# Substitutions in a minibinder for an ArsR family regulator

The target is an ArsR family transcriptional regulator from Planctomycetia.

Target sequence: MIDELELLRQTPVLRKLLGHYAQLAGHDRTAWQDRLMQLDELPPREMTRLHGELIAFNWLEQNTAGCPGLRQGVVPCCYRVTTAGLRALKQADED

Starting binder: SSFDRERIMEMLREAEKDPEVRRIVEQFTDIEPGQVGGRPFVALTREDENGKFEESFIPLPPQ

In silico complex, binder last:
Amino acid sequence: MIDELELLRQTPVLRKLLGHYAQLAGHDRTAWQDRLMQLDELPPREMTRLHGELIAFNWLEQNTAGCPGLRQGVVPCCYRVTTAGLRALKQADED
Amino acid sequence: SSFDRERIMEMLREAEKDPEVRRIVEQFTDIEPGQVGGRPFVALTREDENGKFEESFIPLPPQ
């Protein structure tokens, strides 16, 4: 059984990635943010997997419909922390 | 991570019976299965000839 908060507490790079998007949100949580392309020199495949993991927990969301160019070949890597993601990050830090 | 990549790829093949899912998958060149907290997914990635990176994620139902 996986406790989502415990996984977040025990996975520093996942916390760093979620924290990055939380910091970018600031006071405007509706704004879409560019994808973080590099973190701790992780391989690109790992960056992809970490984004997928945050999305799977509903802590991060991707906007493919509102970003230019997915169907036109321009990469719309737009992401935004969710309210659940902000709560998870706060709860992981409170321990 | 300790997850069954072959099982997740089979789940994707089942999801591709939906034409909208298949249309999305066919736009990408690489498929990376993943699972976290019992939640399987696939990540779809590509780069165009200019190095522009693109990715999409398809959640899969837990089995």
């Amino acid at each position: 059984m996986i406790d989502e908060l415990e996984l977040l507490r025990q996975t520093p790079v996942l916390r760093k990635l979620l924290g990055h998007y939380a910091q970018l949100a600031g006071h405007d949580r509706t704004a879409w943010q560019d994808r973080l392309m590099q973190l701790d020199e992780l391989p690109p495949r790992e960056m992809t997997r970490l984004h997928g993991e945050l999305i799977a927990f509903n802590w991060l969301e991707q906007n493919t419909a509102g970003c230019p160019g997915l169907r036109q070949g321009v990469v719309p890597c737009c992401y935004r922390v969710t309210t659940a993601g902000l709560r998870a990050l706060k709860q992981a830090d409170e321990d | 991570s300790s997850f069954d990549r072959e099982r997740i790829m089979e789940m994707l093949r089942e999801a591709e019976k939906d034409p909208e899912v298949r249309r999305i998958v066919e736009q990408f060149t690489d498929i990376e299965p993943g699972q976290v907290g019992g939640r399987p997914f696939v990540a779809l990635t590509r780069e165009d000839e200019n190095g522009k990176f693109e990715e999409s994620f398809i959640p899969l139902p837990p089995q």

Every structure and change in binding described here is predicted, not measured.

## Round 1: E55L

The parent sequence, meaning the best design so far, is at first the starting binder. Its E55, on strand 3, forms a salt bridge with target R35, hydrogen bonds with target T48 and Y79, and a backbone hydrogen bond with target Q62. Does the binder attach better after E55L?

Prediction: No, it attaches far less well, and no reliable bound arrangement emerges. Leucine has neither charge nor side-chain hydrogen bonding, so it probably leaves this polar site unsatisfied.

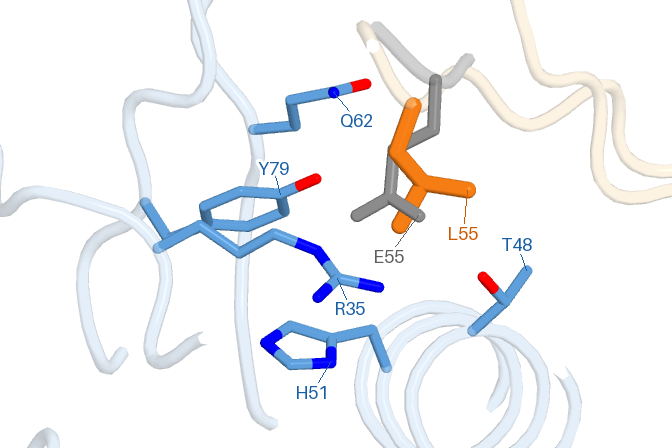
E55L laid onto the parent's pose, with the old side chain gray, the new one orange, and target R35, T48, Q62 and Y79 blue. Each close-up shows one of several predicted models, with close polar atoms joined by dashes; the description keeps to bonds found in a majority of the models.

## Round 2: E54S

Next door, binder E54 rests against target V75 and P76. What would you expect E54S to do to binding?

Prediction: It strengthens binding, and S54 enters the parent sequence. Serine makes no lasting contact here, so the contacts do not explain the gain. Removing a charge beside nonpolar residues may help.

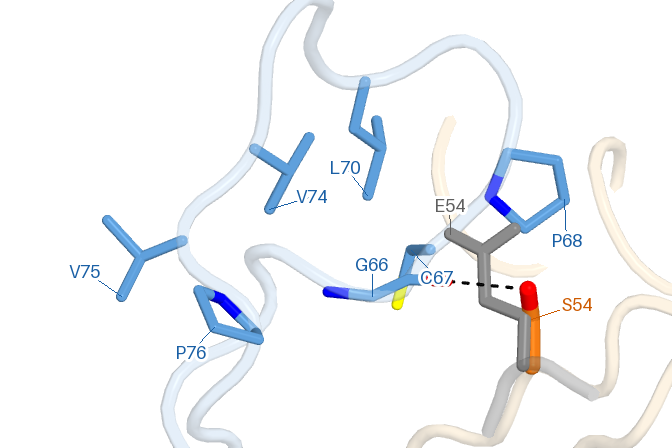
E54S beside target V74, V75 and P76.

## Round 3: R39I

On strand 2, binder R39 forms a salt bridge with target E4, hydrogen-bonds to the backbone of target A56, and lies against target A56 and F57. How does affinity change with R39I?

Prediction: Affinity falls sharply. Isoleucine keeps only the packing against target A56, suggesting that arginine's reach and polar tip are what this site needs.

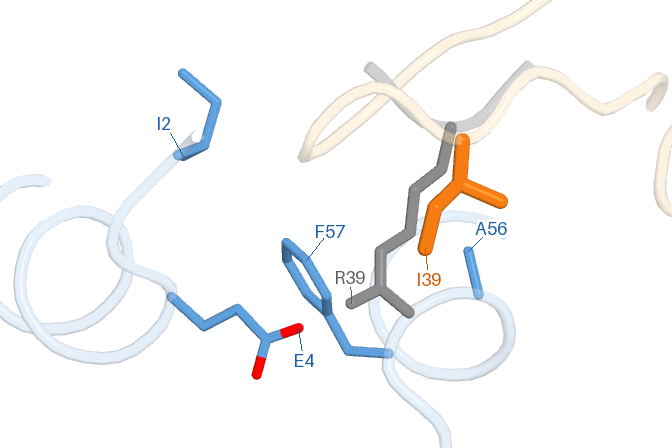
R39I with target E4, A56 and F57.

## Round 4: Q27F

Binder Q27, in helix 2, touches target L70 and hydrogen-bonds to its backbone. Is binding impaired by Q27F?

Prediction: Yes, severely. The ring lies against target G69 instead, and binder E55 loses its hydrogen bond to target T48. A bulky ring may fit this target loop poorly and disturb contacts farther away.

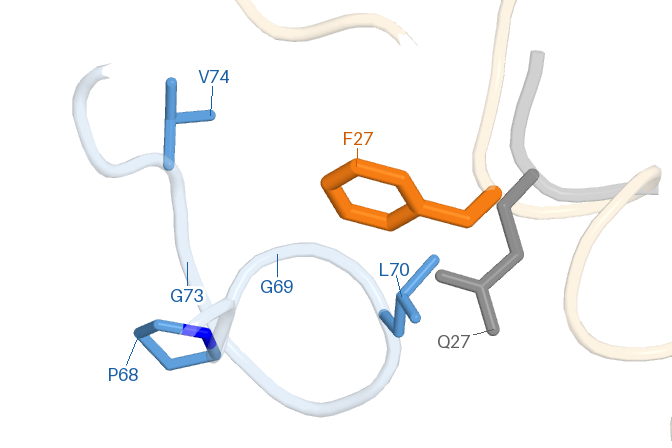
Q27F near target G69, L70 and G73.

## Round 5: F53M

Binder F53, on strand 3, leans on target R35 and M37. Suppose F53M is present: is this a poorer binder?

Prediction: No, it is about as good, and the parent sequence stands. Methionine keeps target R35 but loses M37, which seems dispensable. The backbone bond to target Q62 moves from binder E55 to binder F57.

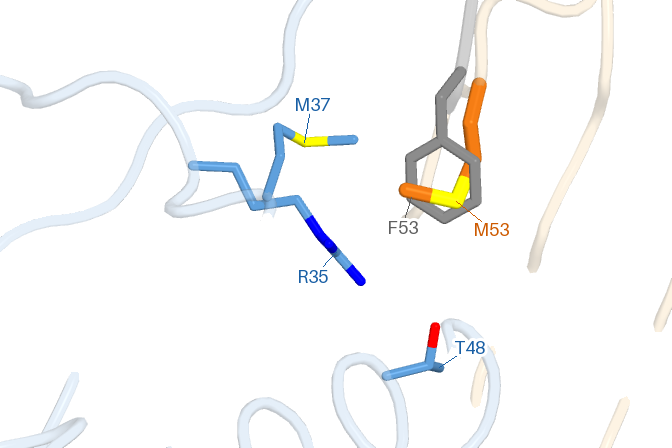
F53M with target R35, M37 and T48.

## Round 6: S56R

Binder S56, also on strand 3, only grazes target Q62. What effect does S56R have on affinity?

Prediction: Affinity increases, and R56 is carried forward. Arginine reaches target T64, although binder F57 loses contact with target Y79. No salt bridge appears, so length may matter more than charge.

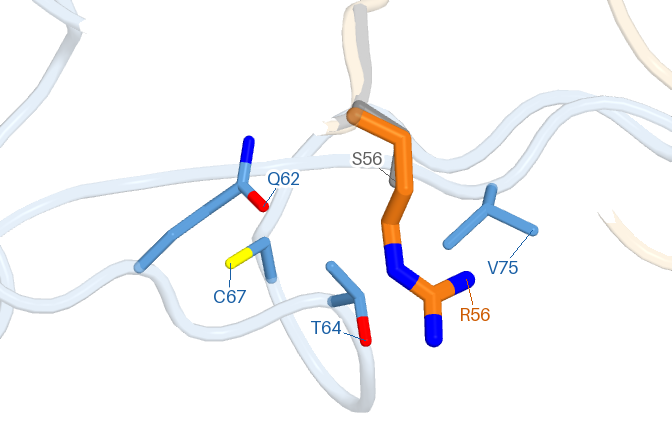
S56R with target Q62, T64 and V75.

## Round 7: R46P

Binder R46, on strand 2, brushes target G73 and V74. Does the binder attach better after R46P?

Prediction: No, it attaches less well. Proline finds no stable partner, and binder E32 stops packing against target R45, though binder F57 gains target T48. Proline lacks a backbone NH and may distort the strand.

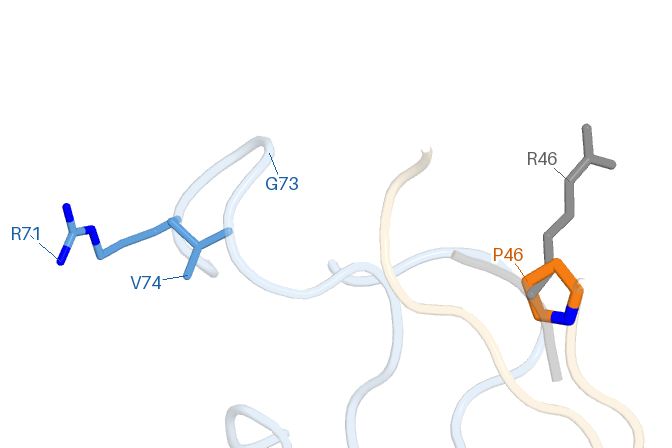
R46P near target R71, G73 and V74.

## Round 8: E32D and P59L

Binder E32, on strand 1, packs against target R45 and forms a salt bridge with it. Binder P59, on strand 3, has no consistent contact. What would you expect from E32D with P59L?

Prediction: Binding strengthens, and both join the parent sequence. The shorter D32 hardly reaches target R45, while L59 meets target A56. Binder F57 exchanges target Q62 for T48 and Y79. Better packing may outweigh the lost salt bridge, but neither substitution can be credited alone.

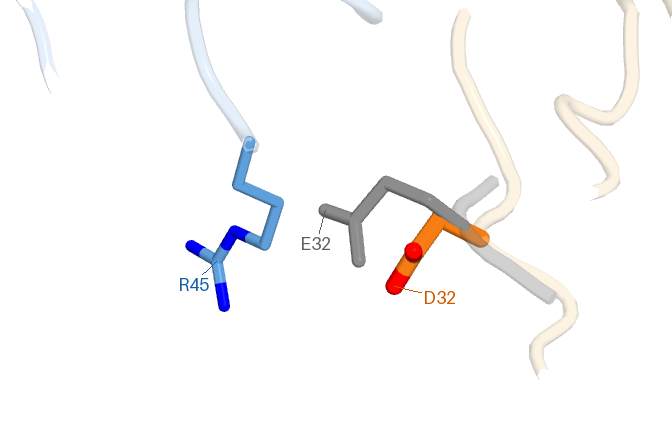
E32D beside target R45.

## Round 9: R46Y and R56Y

Binder R46 now has no regular partner on the target, while binder R56 touches target T64. How does affinity change with R46Y and R56Y?

Prediction: Affinity holds steady, and neither is kept. Y46 remains unengaged, and Y56 covers target Q62 and T64. Binder F57 packs against target Q62 and takes over binder E55's backbone bond to it, while binder T45 loses target T48. These gains and losses may cancel.

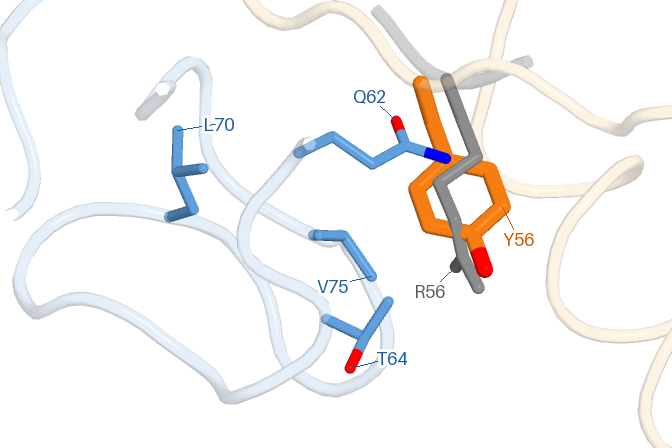
R56Y with target Q62, T64, L70 and V75.

## Round 10: F53H

Binder F53 now lies against target R35, M37 and C77. Is binding impaired by F53H?

Prediction: No, it is preserved, and the parent sequence keeps F53. Histidine hydrogen-bonds to target R35, which may offset the packing lost here and at binder T45 and E55.

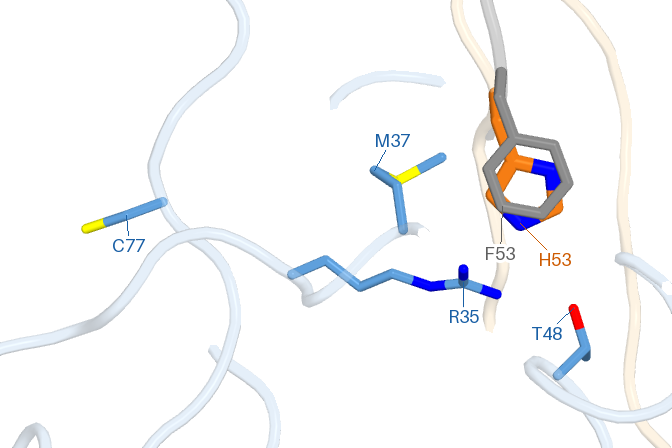
F53H with target R35, M37 and C77.

## Round 11: L59Q

Binder L59 sits against target A56. Suppose L59Q is present: does the binder become poorer?

Prediction: No, it is about as good, and L59 stays. Glutamine also touches target A56, so a strictly nonpolar side chain seems unnecessary.

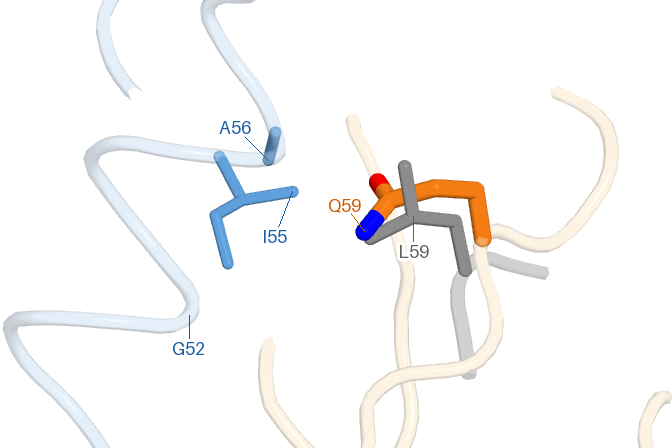
L59Q beside target G52, I55 and A56.

## Round 12: T45N

Binder T45, on strand 2, rests on T48 in a target helix. What effect does T45N have on affinity?

Prediction: Affinity decreases. Asparagine only skims target T48, and new packing between binder D32 and target R45 does not compensate. Threonine's branched shape probably suits both the strand and this contact.

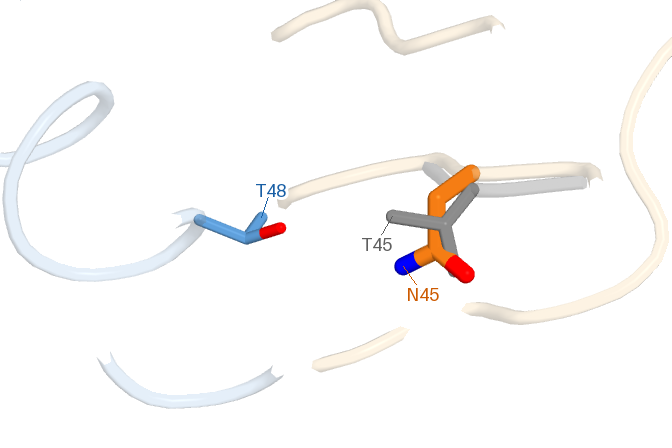
T45N beside target T48.

## Round 13: F28L and E55A

F28, in a binder loop, touches target V75. Binder E55 holds its polar network with target R35, T48, Q62 and Y79, and now also touches target C77. Does the binder attach better after F28L and E55A?

Prediction: No, it attaches far less well and cannot be placed on the target with confidence. Losing the carboxylate is a plausible cause, given E55L, but the part played by F28L is unknown.

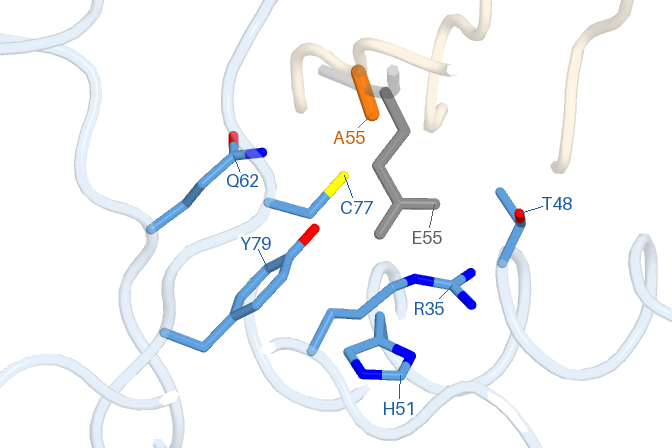
E55A laid onto the parent's pose, with target R35, T48, Q62 and Y79.

## Round 14: F41V and S54F

Binder F41, on strand 2, covers target G52 and E53. In the current parent sequence, S54 touches target V74 and hydrogen-bonds to the backbone of target V75. What would you expect from F41V with S54F?

Prediction: Binding weakens. V41 scarcely reaches target A56, and F54 only brushes target P76. Binder R39 loses its hold on target E4 and A56, though binder V36 picks up the latter. Valine may be too short to cover the helix, and phenylalanine lacks serine's hydroxyl, but their effects cannot be separated.

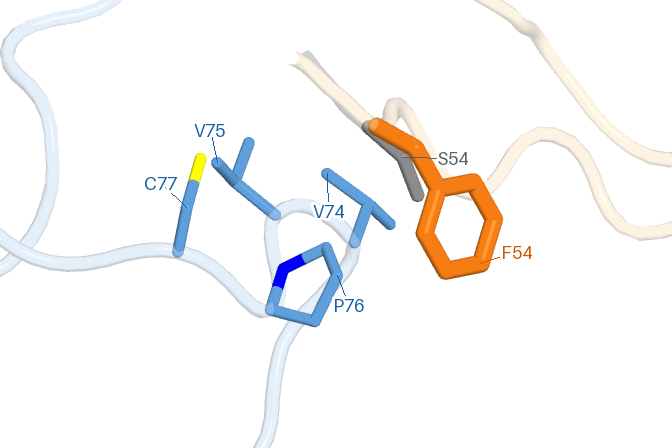
S54F with target V74, V75, P76 and C77.

## Round 15: Q35R

Binder Q35, on strand 1, makes only glancing contact with target E53. How does affinity change with Q35R?

Prediction: Affinity holds steady, and Q35 remains. Arginine is just as marginal and forms no salt bridge with target E53. A nearby opposite charge is apparently not enough.

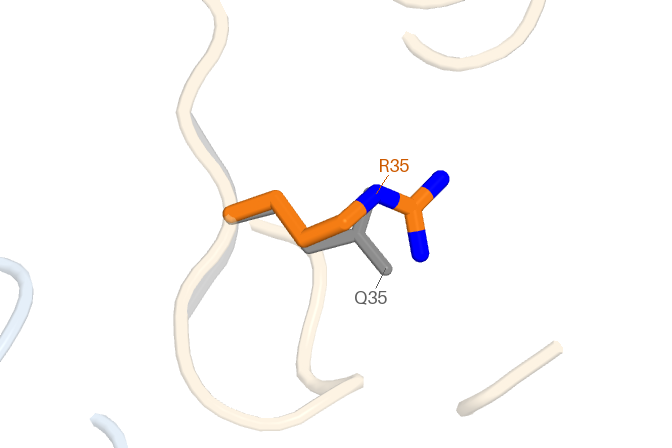
Q35R, with no target residue close enough to be drawn.

## Round 16: Q27Y and R56N

Binder Q27 now rests against target G73, and binder R56 against target T64. Is binding impaired by Q27Y with R56N?

Prediction: Yes, it is impaired. Y27 has no lasting contact, N56 merely grazes target Q62 and T64, and binder F57 loses target Y79. Either a ring at 27 or a short side chain at 56 could be responsible, and both readings fit earlier rounds.

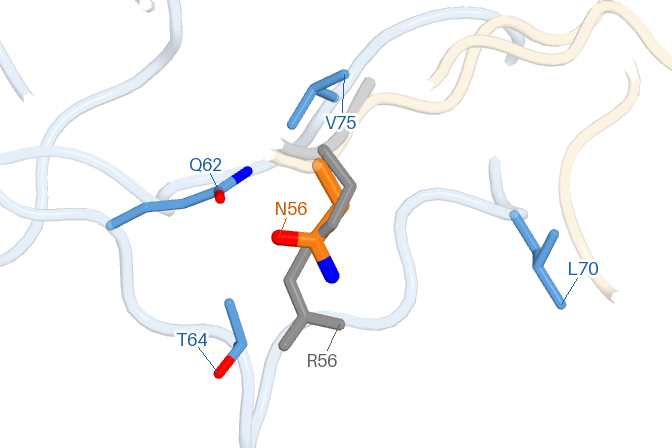
R56N near target Q62 and T64.

## Round 17: R56Y

Binder R56 lies against target T64. Suppose R56Y is present alone: is this a poorer binder?

Prediction: No, it is about as good, and R56 stays. Tyrosine covers target Q62 and T64, with the same shifts elsewhere as in round 9. This supports reach over charge at 56 and suggests that R46Y contributes little.

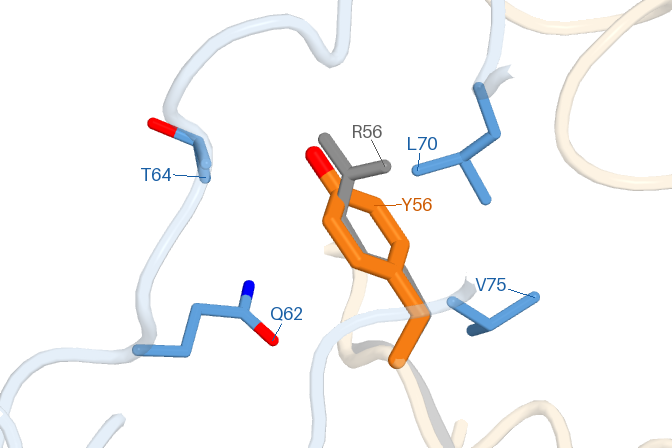
R56Y beside target Q62 and T64.

## Round 18: E55P

Binder E55 pairs with target R35 and hydrogen-bonds to target T48, Y79 and, through the backbone, Q62. What effect does E55P have on affinity?

Prediction: Affinity decreases greatly, and the binder shifts on the target. Proline touches target R35 and T48 and keeps the backbone bond, but the side-chain polar bonds vanish, and binder F53 leaves target R35 and M37. Packing seems unable to replace the carboxylate.

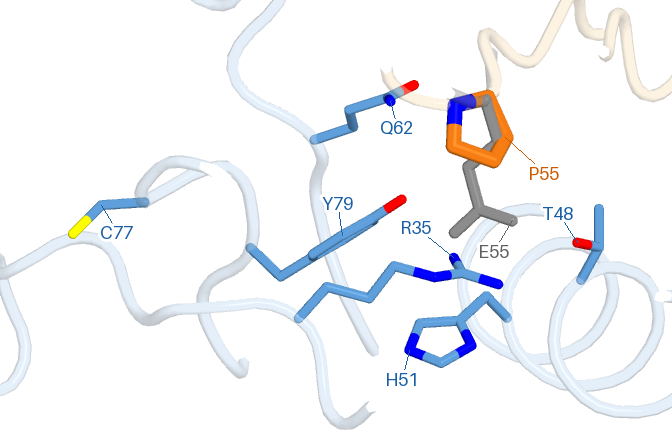
E55P with target R35, T48, Q62 and Y79.

## Round 19: E55K

Binder E55 presents a negative charge to target R35 and the hydroxyls of target T48 and Y79. Does the binder attach better after E55K?

Prediction: No, it attaches far less well, with no dependable placement. Lysine cannot accept those hydrogen bonds and probably repels target R35.

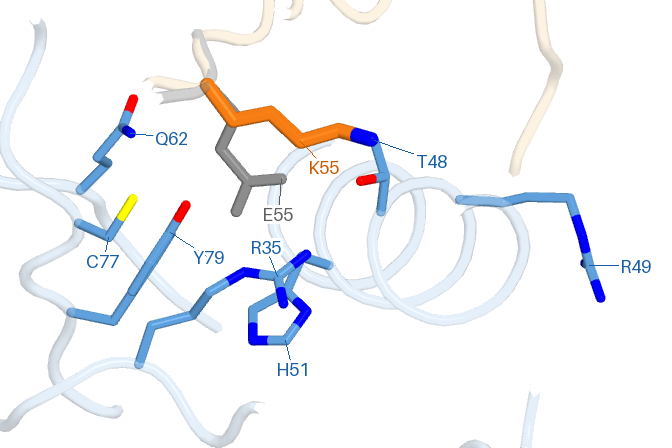
E55K laid onto the parent's pose, with target R35, T48, R49 and Y79.

## What this target wants

The best design comes from round 8 and carries E32D, E54S, S56R and P59L. It is predicted to bind far better than the start, with a confidently modelled interface.

Final binder: SSFDRERIMEMLREAEKDPEVRRIVEQFTDIDPGQVGGRPFVALTREDENGKFSERFILLPPQ

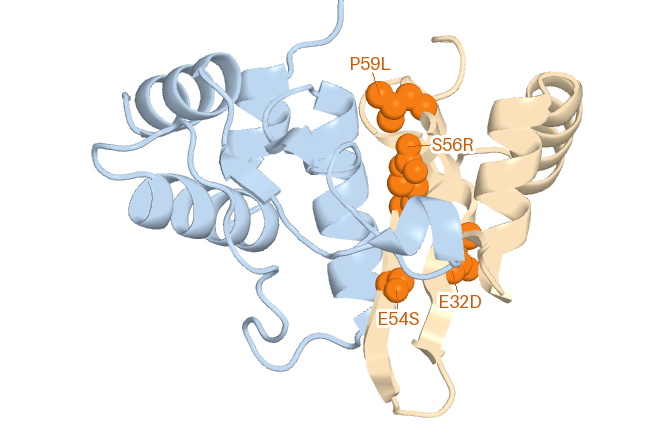
The final complex, with the target pale blue, the binder pale orange, and side chains that differ from the start as orange spheres.

The predictions favor glutamate at binder position 55, facing target R35, T48 and Y79, and arginine at 39, reaching target E4 and the backbone of A56. Alongside these polar anchors, binder V36, F41, T45, F57 and L59 pack along the helical target surface from T48 to F57, though binder V36 and F57 are never varied.

The predictions also favor glutamine at binder position 27, a small serine at 54, and a side chain at 56 long enough to reach target T64, such as arginine or tyrosine. There is latitude at 53 for methionine or histidine, at 59 for glutamine, and at 35 for arginine.

They argue most strongly against replacing binder E55 or R39 or putting phenylalanine at 27. Proline at 46, asparagine at 45, and the pairs F41V with S54F and Q27Y with R56N are also expected to weaken binding.